Researcher: The target is a STAS domain-containing protein from Thiomicrospira: MSSQVTLPENLTIHHINDHFAELKQSILSENENLVFDAGQIDSIDTSGLQMLLALVENLKSREVSFNWQNVNSTLKDNALNIGLVSQLQLQ

The starting minibinder is: DEEEIYEKLIDAAADAAIEKLKKMGLSDRLLKKFTAEYIRKIFRLAVELFPESGDSEEAIIRILKLFAKVLIRAAKLIKKEEEEEQ

Predicted structure:
Amino acid sequence: MSSQVTLPENLTIHHINDHFAELKQSILSENENLVFDAGQIDSIDTSGLQMLLALVENLKSREVSFNWQNVNSTLKDNALNIGLVSQLQLQ
Amino acid sequence: DEEEIYEKLIDAAADAAIEKLKKMGLSDRLLKKFTAEYIRKIFRLAVELFPESGDSEEAIIRILKLFAKVLIRAAKLIKKEEEEEQ
Repeated sequence: MSSQVTLPENLTIHHINDHFAELKQSILSENENLVFDAGQIDSIDTSGLQMLLALVENLKSREVSFNWQNVNSTLKDNALNIGLVSQLQLQ
Repeated sequence: DEEEIYEKLIDAAADAAIEKLKKMGLSDRLLKKFTAEYIRKIFRLAVELFPESGDSEEAIIRILKLFAKVLIRAAKLIKKEEEEEQ
């Protein structure tokens, strides 16, 4: 059984505190499988990408598998620009 | 007291990253984007996810080094893009 975590529309320094506590709780409650839904992401900056990296590194450290759904160009292009496509496991 | 130690690790990592960013020759505009407050906020996010693991300071230092490396990479790419737009 897998859980879906829907990422918010704005993953930027101005909104990151609004979302981090909820996202943290969602991923820490999952022990087996998790799916990130990226379809709503409209804006993302370096702070948002590093937040995603922190979430992903936590899942990796606990050996929780995860996948991405609805990856859009906003997420993929920004992750590519700073070299995080492989570390976030974006395809 | 452990919380104080983690804050010192965050501050040390942030100061090292700031010093490296200053040596990169970033414009004043870009340096304003990488303030000490911004960098500490990002590094604190990483640490907040790992304190509950109960791992050693070594694990915290490892994740802070990773985040510093990513921050420096981001700054290099932004600098390159700014130069290409001129």

Modeller: All the structures and binding effects we discuss are computed predictions, not laboratory measurements.

Researcher: Binder Leu49 touches target Phe20, Lys24, Ala54 and Leu55, with a backbone hydrogen bond to Asn58. Binder Phe67 meets target Gln50, Leu53 and Ala54, with a backbone hydrogen bond to Gln50. Is Leu49→Asn with Phe67→Val likely to harm binding?

Modeller: Yes, likely very harmful, so the starting design remains the incumbent. No reliable binding pose emerges. Losing two large hydrophobic side chains probably removes too much packing.

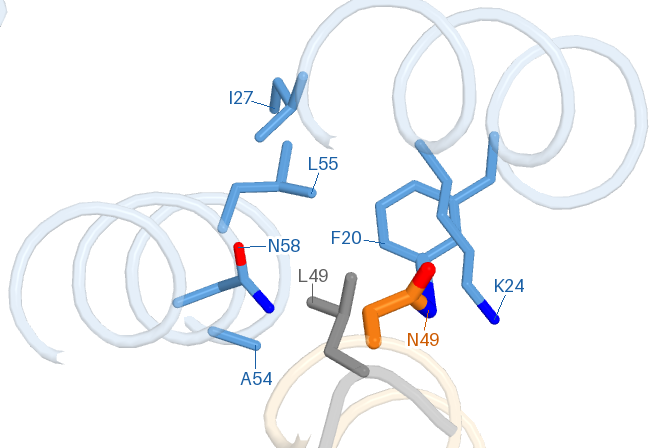
Binder Leu49→Asn, with the old side chain gray, the new one orange, and target residues including Phe20, Ala54 and Leu55 blue. Only one of the repeated predictions is pictured each time, with dashes for its possible hydrogen bonds; the discussion ignores those that don't recur across predictions.

Researcher: What is your best estimate for Phe67→Thr alone, replacing the ring against target Gln50, Leu53 and Ala54?

Modeller: It weakens binding, by this estimate, and the binder's placement becomes uncertain. Small, polar threonine presumably cannot cover the same stretch of target helix.

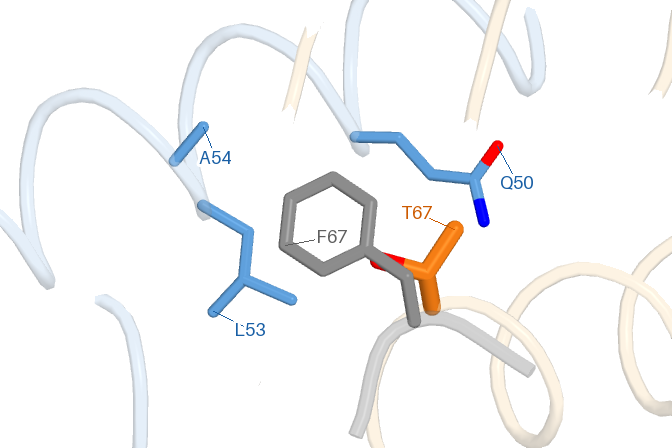
Binder Phe67→Thr beside target Gln50, Leu53 and Ala54.

Researcher: Binder Ala46 grazes target Ala54, and binder Phe50 rests on target Glu57. Would Ala46→Glu with Phe50→Leu be worth keeping?

Modeller: No, predicted binding declines sharply, with no dependable pose. A carboxylate may fit badly near target Ala54, or the aromatic ring may be missed.

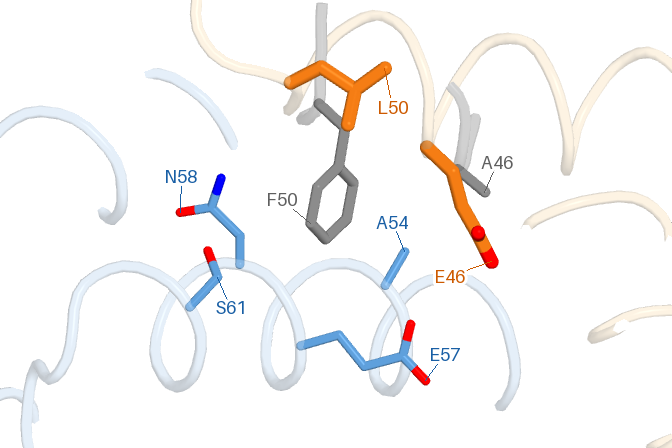
Binder Phe50→Leu and Ala46→Glu near target Ala54, Glu57 and Asn58.

Researcher: Binder Ala46 and Phe67 both reach target Ala54. Does the mutant with Ala46→Asp and Phe67→Tyr lose affinity?

Modeller: Yes, much of its predicted affinity is lost, and its docking is unresolved. Burying either a charge or a hydroxyl could be costly here.

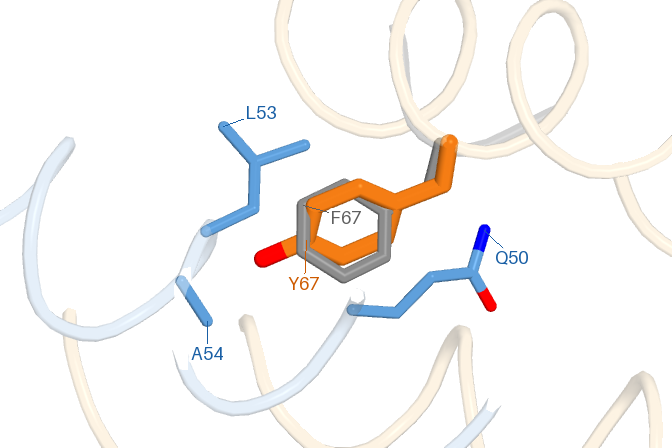
Binder Phe67→Tyr with target Gln50, Leu53 and Ala54.

Researcher: Binder Arg73 lies against target Ile82 and hydrogen-bonds to the backbone of Ile82 and Gly83. Tell me whether Arg73→Lys gains or loses affinity.

Modeller: Neither; predicted affinity is about unchanged, and the incumbent stays. Lysine still touches target Ile82 but lacks the hydrogen bonds, suggesting they contribute little overall.

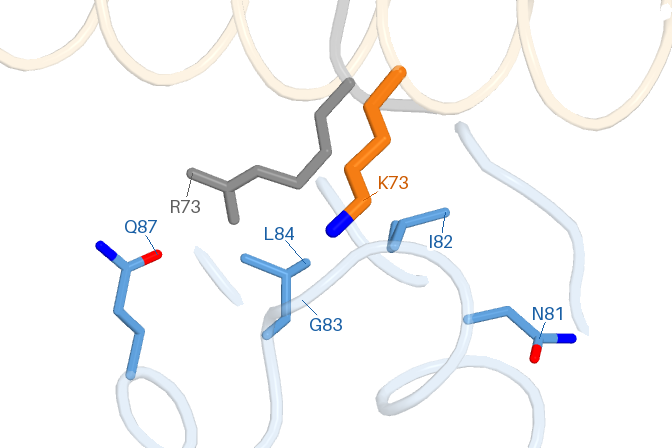
Binder Arg73→Lys near target Ile82 and Gly83.

Researcher: Binder Glu48 touches target Phe20 and has a backbone hydrogen bond to Lys24; binder Leu77 covers target Asn81 and Ile82. Is Glu48→Trp with Leu77→Ile likely to be harmful?

Modeller: No, likely neutral, and neither is kept. Tryptophan adds packing against target Ala21 and Lys24, while isoleucine gives up Ile82 and binder Tyr38 leaves target Ser47. Gains and losses may cancel.

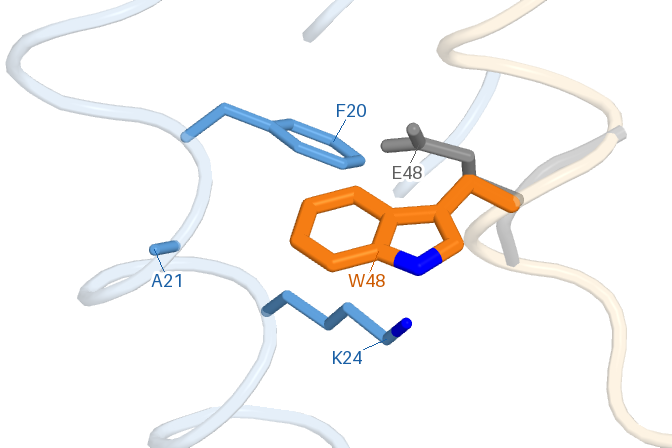
Binder Glu48→Trp beside target Phe20, Ala21 and Lys24.

Researcher: Binder Leu45 sits against target Ile16 and Phe20. Does Leu45→Val, with Leu77→Gln at target Asn81 and Ile82, strengthen, weaken or preserve binding?

Modeller: Preserves it, by this estimate, so the incumbent stands. Valine trades target Ile16 for Met51, and glutamine retains only Asn81. Both positions seem to allow some variation.

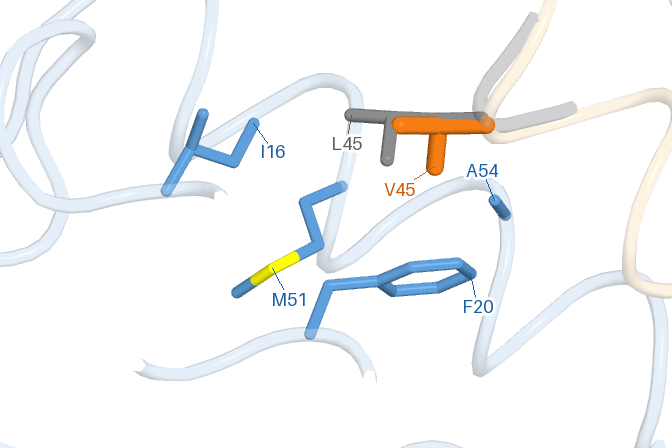
Binder Leu45→Val among target Ile16, Phe20 and Met51.

Researcher: Would it be worth adopting Phe67→Lys with Arg73→Gln, replacing the ring on target Gln50, Leu53 and Ala54 and the arginine bonded to Ile82 and Gly83?

Modeller: No, modelled binding falls steeply, leaving no trustworthy pose. Given the threonine result, I suspect the lost ring, though this pair cannot separate the changes.

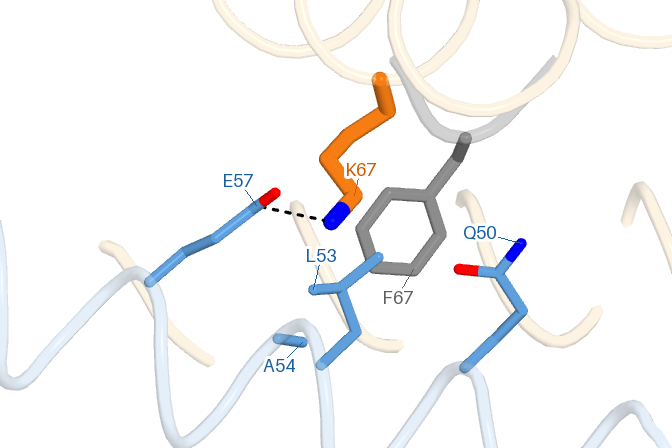
Binder Phe67→Lys near target Gln50, Leu53, Ala54 and Glu57.

Researcher: Binder Ile42 contacts target Ser47 and Gln50, and binder Leu71 just brushes that glutamine. Does the mutant with Ile42→Val and Leu71→Pro lose affinity?

Modeller: Yes, predicted affinity is lost, and the arrangement is uncertain. Proline lacks the backbone hydrogen a helix needs, so it may disrupt the binder's fourth helix.

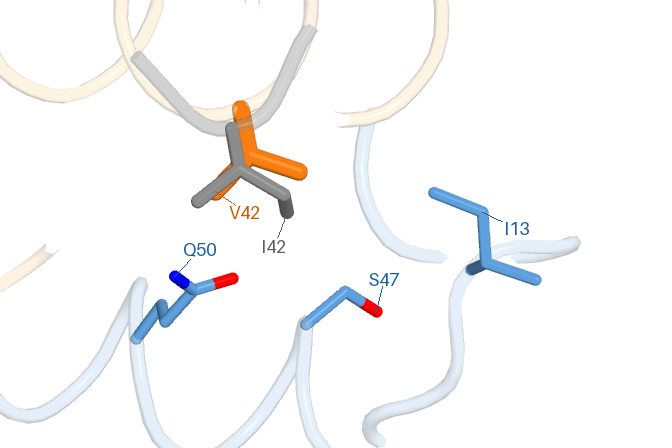
Binder Ile42→Val with target Ile13, Ser47 and Gln50.

Researcher: Tell me whether Leu49→Glu alone gains or loses affinity, replacing the leucine among target Phe20, Lys24, Ala54 and Leu55.

Modeller: It loses predicted affinity and has no convincing pose. This largely hydrophobic patch probably cannot compensate for stripping water from a carboxylate, even with target Lys24 nearby.

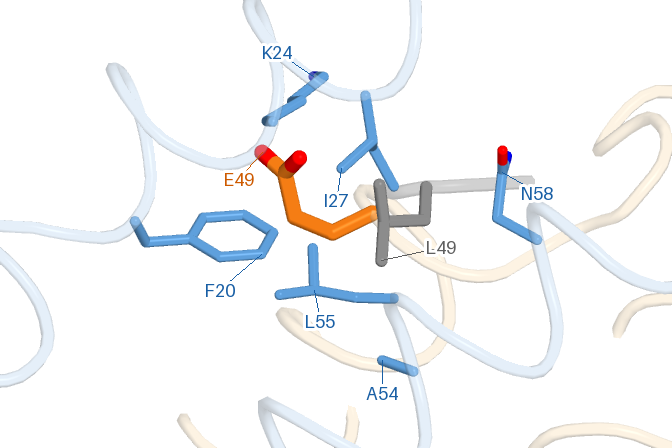
Binder Leu49→Glu, laid onto the earlier design's pose, among target Phe20, Lys24, Ala54 and Leu55.

Researcher: Is Arg73→Gln alone likely to be harmful, where arginine bonds to the backbone of target Ile82 and Gly83?

Modeller: No, likely beneficial, and this mutant becomes the incumbent. Glutamine touches target Ile82 without those bonds. Binder Ala74 gains target Thr46, while binder Leu66 and Leu77 lose target Leu53 and Ile82, respectively. Since lysine makes little difference, a shorter, uncharged side chain may suit this spot.

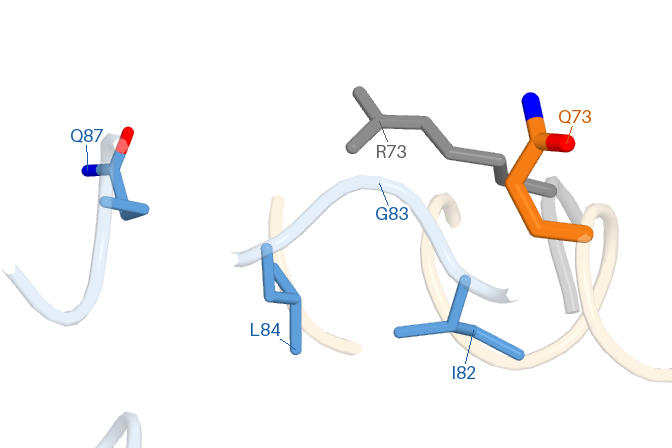
Binder Arg73→Gln beside target Ile82, Gly83 and Leu84.

Researcher: Binder Ile42 now touches target Ile13, Ser47 and Gln50, and binder Leu45 meets target Ile16 and Phe20. What is your estimate for Ile42→Val with Leu45→Ile?

Modeller: The pair greatly strengthens binding, by this estimate, and both changes join the incumbent. Valine keeps target Ser47 and Gln50; isoleucine meets Phe20 and Met51. Binder Lys41 gains target Asn17 and a hydrogen bond to Ile13's backbone. Binder Leu49 trades target Lys24 for Leu28, and binder Phe67 loses target Leu53. The reshaped side chains may seat the third helix better, but neither earns the credit alone.

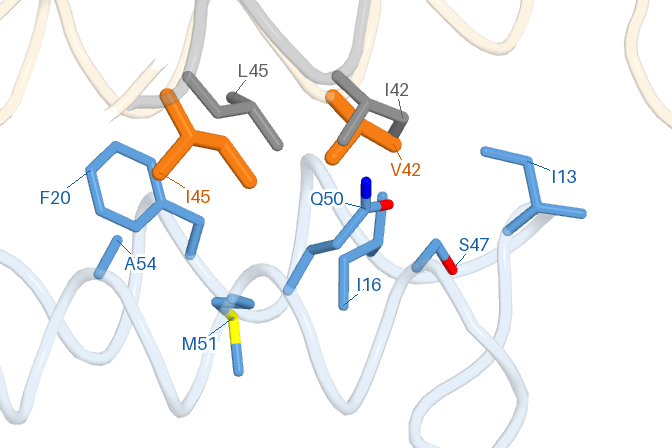
Binder Ile42→Val and Leu45→Ile with target Phe20, Ser47, Gln50 and Met51.

Researcher: Binder Lys41 holds target Ile13 and Asn17, and binder Val70 contacts target Gln50, Ile82 and Leu84. Would Lys41→Val with Val70→Leu be worth keeping?

Modeller: No, computed binding declines greatly, and the pose shifts. Valine touches target Ile13 and Ile16 without the hydrogen bond, while leucine exchanges Ile82 for Leu53. Binder Val42 and Leu49 lose target Ser47 and Leu28, respectively. The missing bond or the extra bulk may unsettle the fit.

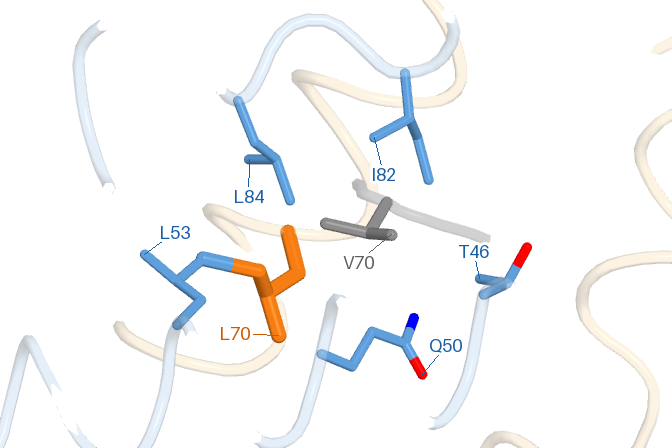
Binder Val70→Leu among target Gln50, Leu53, Ile82 and Leu84.

Researcher: Binder Leu71 now rests against target Gln50, and binder Gln73 against target Ile82. Does Leu71→Lys with Gln73→Lys cost affinity?

Modeller: Yes, the predicted loss is large, with no clear docking. The pair undoes the favorable glutamine and puts charge where leucine may support the binder's fold.

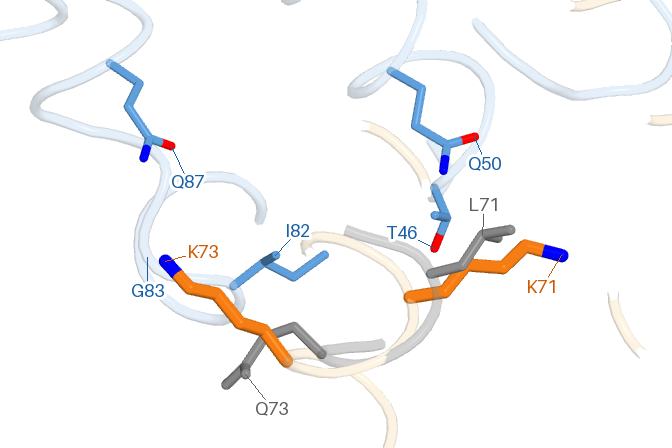
Binder Gln73→Lys and Leu71→Lys near target Thr46, Gln50 and Ile82.

Researcher: Binder Glu19, in the first helix, has no consistent target contact. Tell me whether Glu19→Lys, with Leu71→Val at target Gln50, gains or loses affinity.

Modeller: It loses affinity in the prediction. Valine hardly reaches target Gln50, although binder Lys41 adds packing on target Ile13, and binder Ile63 on target Leu53 and Ala54. Valine's shorter reach or lower helix preference might matter, as might the charge reversal.

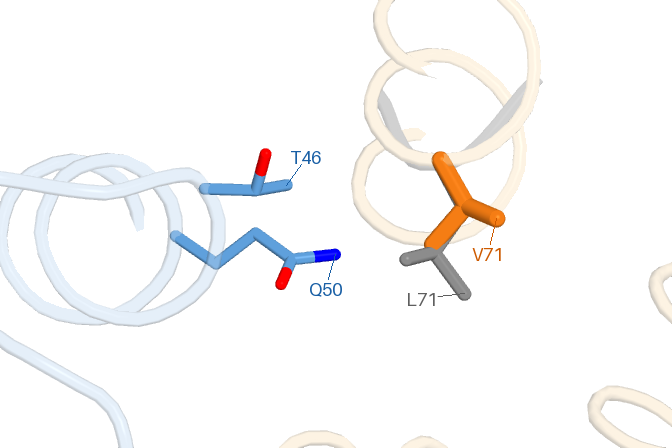
Binder Leu71→Val beside target Thr46 and Gln50.

Researcher: Binder Leu49 now nestles among target Phe20, Leu28, Ala54, Leu55 and Asn58, with binder Phe67 on target Gln50 and Ala54. Is Leu49→His with Phe67→Leu likely to be harmful?

Modeller: Yes, likely very harmful, and the binder cannot be placed reliably. Histidine may be too polar for that patch, and leucine may not fill the ring's space.

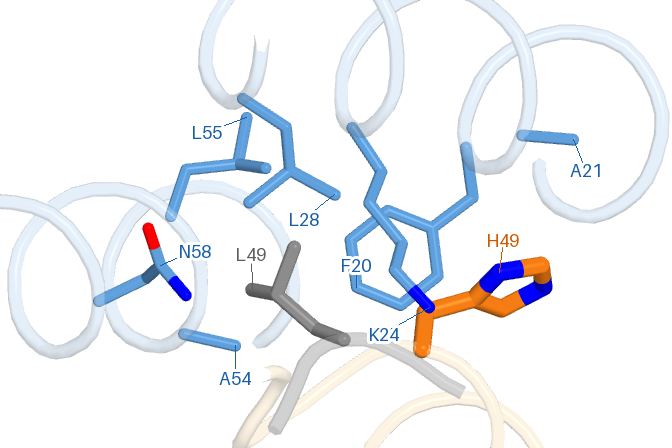
Binder Leu49→His among target Phe20, Leu28, Ala54 and Leu55.

Researcher: Binder Lys41 bonds to target Ile13's backbone and touches Asn17; binder Phe50 lies on target Glu57 and Asn58. How do you estimate Lys41→Glu with Phe50→Arg affects binding?

Modeller: It weakens it greatly, by this estimate. Glutamate hydrogen-bonds to target Asn17 instead, and arginine only skims Asn58, forming no salt bridge with Glu57. Binder Ile45 and Leu49 lose target Met51 and Leu28, respectively, so lost packing probably outweighs the new polar contacts.

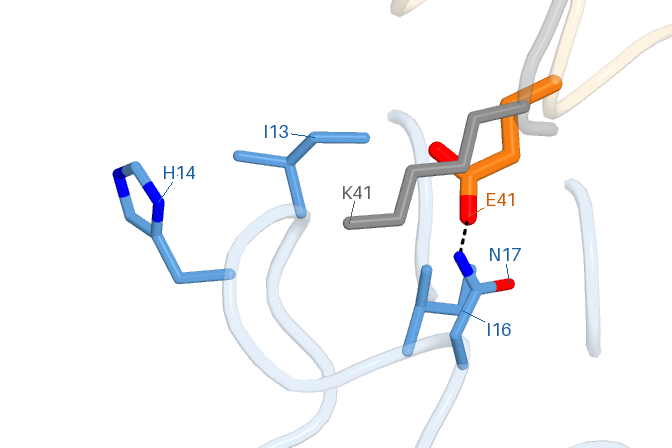
Binder Lys41→Glu near target Ile13, Ile16 and Asn17.

Researcher: Binder Tyr38 touches target Ile13, and binder Leu66 touches target Glu57. If Tyr38→Asp and Leu66→Glu were adopted, would they be worth keeping?

Modeller: Yes, predicted binding improves, and both enter the incumbent. Aspartate still touches target Ile13, while glutamate hydrogen-bonds to Gln87. Binder Lys41 gains target Ile16 but loses its bond to Ile13, and binder Leu71 eases off target Gln50. The new bond may help, though neither change is isolated.

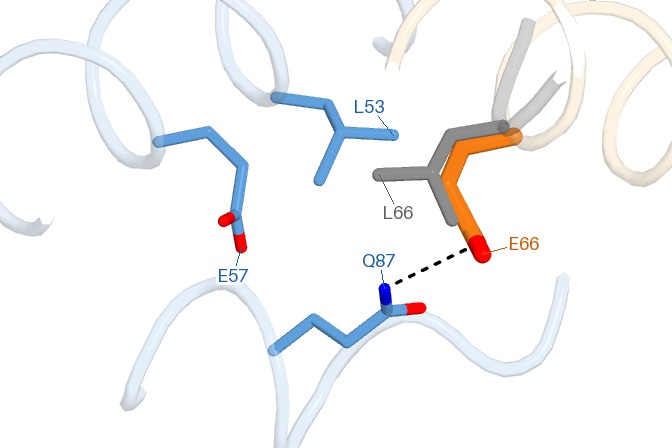
Binder Leu66→Glu with target Leu53, Glu57 and Gln87.

Researcher: Binder Ala36 makes no lasting target contact, and binder Leu71 now only grazes target Thr46 and Gln50. Does the mutant with Ala36→Leu and Leu71→Val lose affinity?

Modeller: Yes, predicted affinity drops sharply. Leucine makes no lasting contact either, and valine just brushes target Gln50. Among other shifts, binder Phe50 leaves target Glu57 and Asn58. The changed residues' own contacts don't explain the loss; packing within the binder may be disturbed.

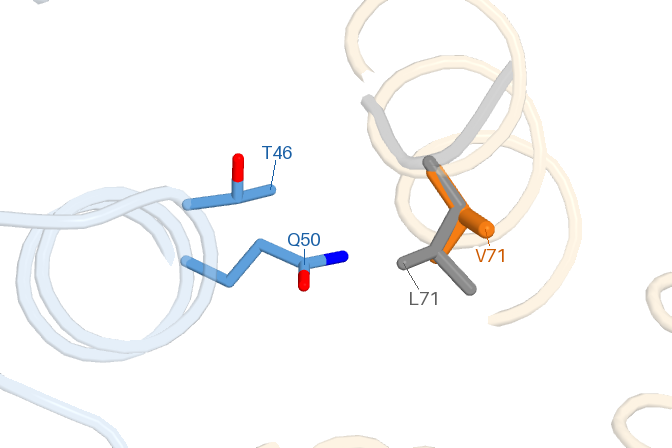
Binder Leu71→Val near target Thr46 and Gln50.

Researcher: Which design is best overall?

Modeller: The incumbent carrying Tyr38→Asp, Ile42→Val, Leu45→Ile, Leu66→Glu and Arg73→Gln. It is predicted to bind far better than the start, with a confidently modelled interface: DEEEIYEKLIDAAADAAIEKLKKMGLSDRLLKKFTAEDIRKVFRIAVELFPESGDSEEAIIRILKEFAKVLIQAAKLIKKEEEEEQ

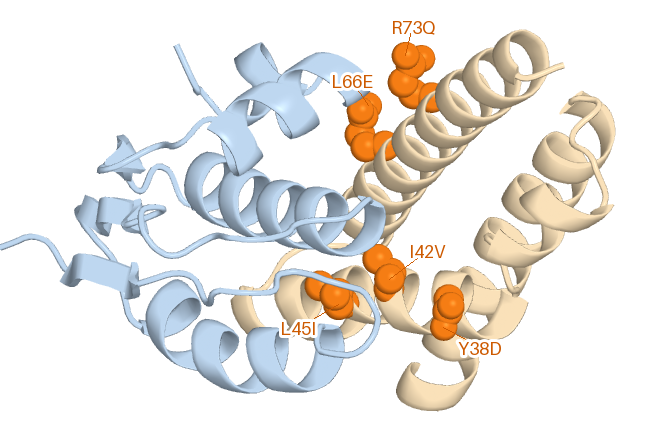
The final complex, with the target pale blue, the binder pale orange, and side chains that differ from the start as orange spheres.

Researcher: What does this target want from a binder?

Modeller: The predictions favor a hydrophobic center on the binder's third and fourth helices: Leu49 in the patch around target Phe20, Leu28 and Leu55, and binder Phe67 against target Gln50 and Ala54. Beside them, they favor the branched binder pair Val42 and Ile45, facing target Ser47, Gln50, Phe20 and Met51. Binder Lys41, aromatic Phe50, compact Val70 and small Ala46 look worth retaining, though that evidence comes from paired changes.

Toward the edges, they favor polar binder residues: neutral Gln73 on target Ile82, and Asp38 together with Glu66, which bonds to target Gln87. Binder Glu52 keeps a salt bridge to target Lys24, while binder positions 48 and 77 appear tolerant.

They argue against polar or charged replacements at binder positions 49 and 67 and, less certainly, acids at 46. They also favor leaving binder Leu71 alone: it has little contact with the target, yet every mutant that replaces it is predicted to bind worse.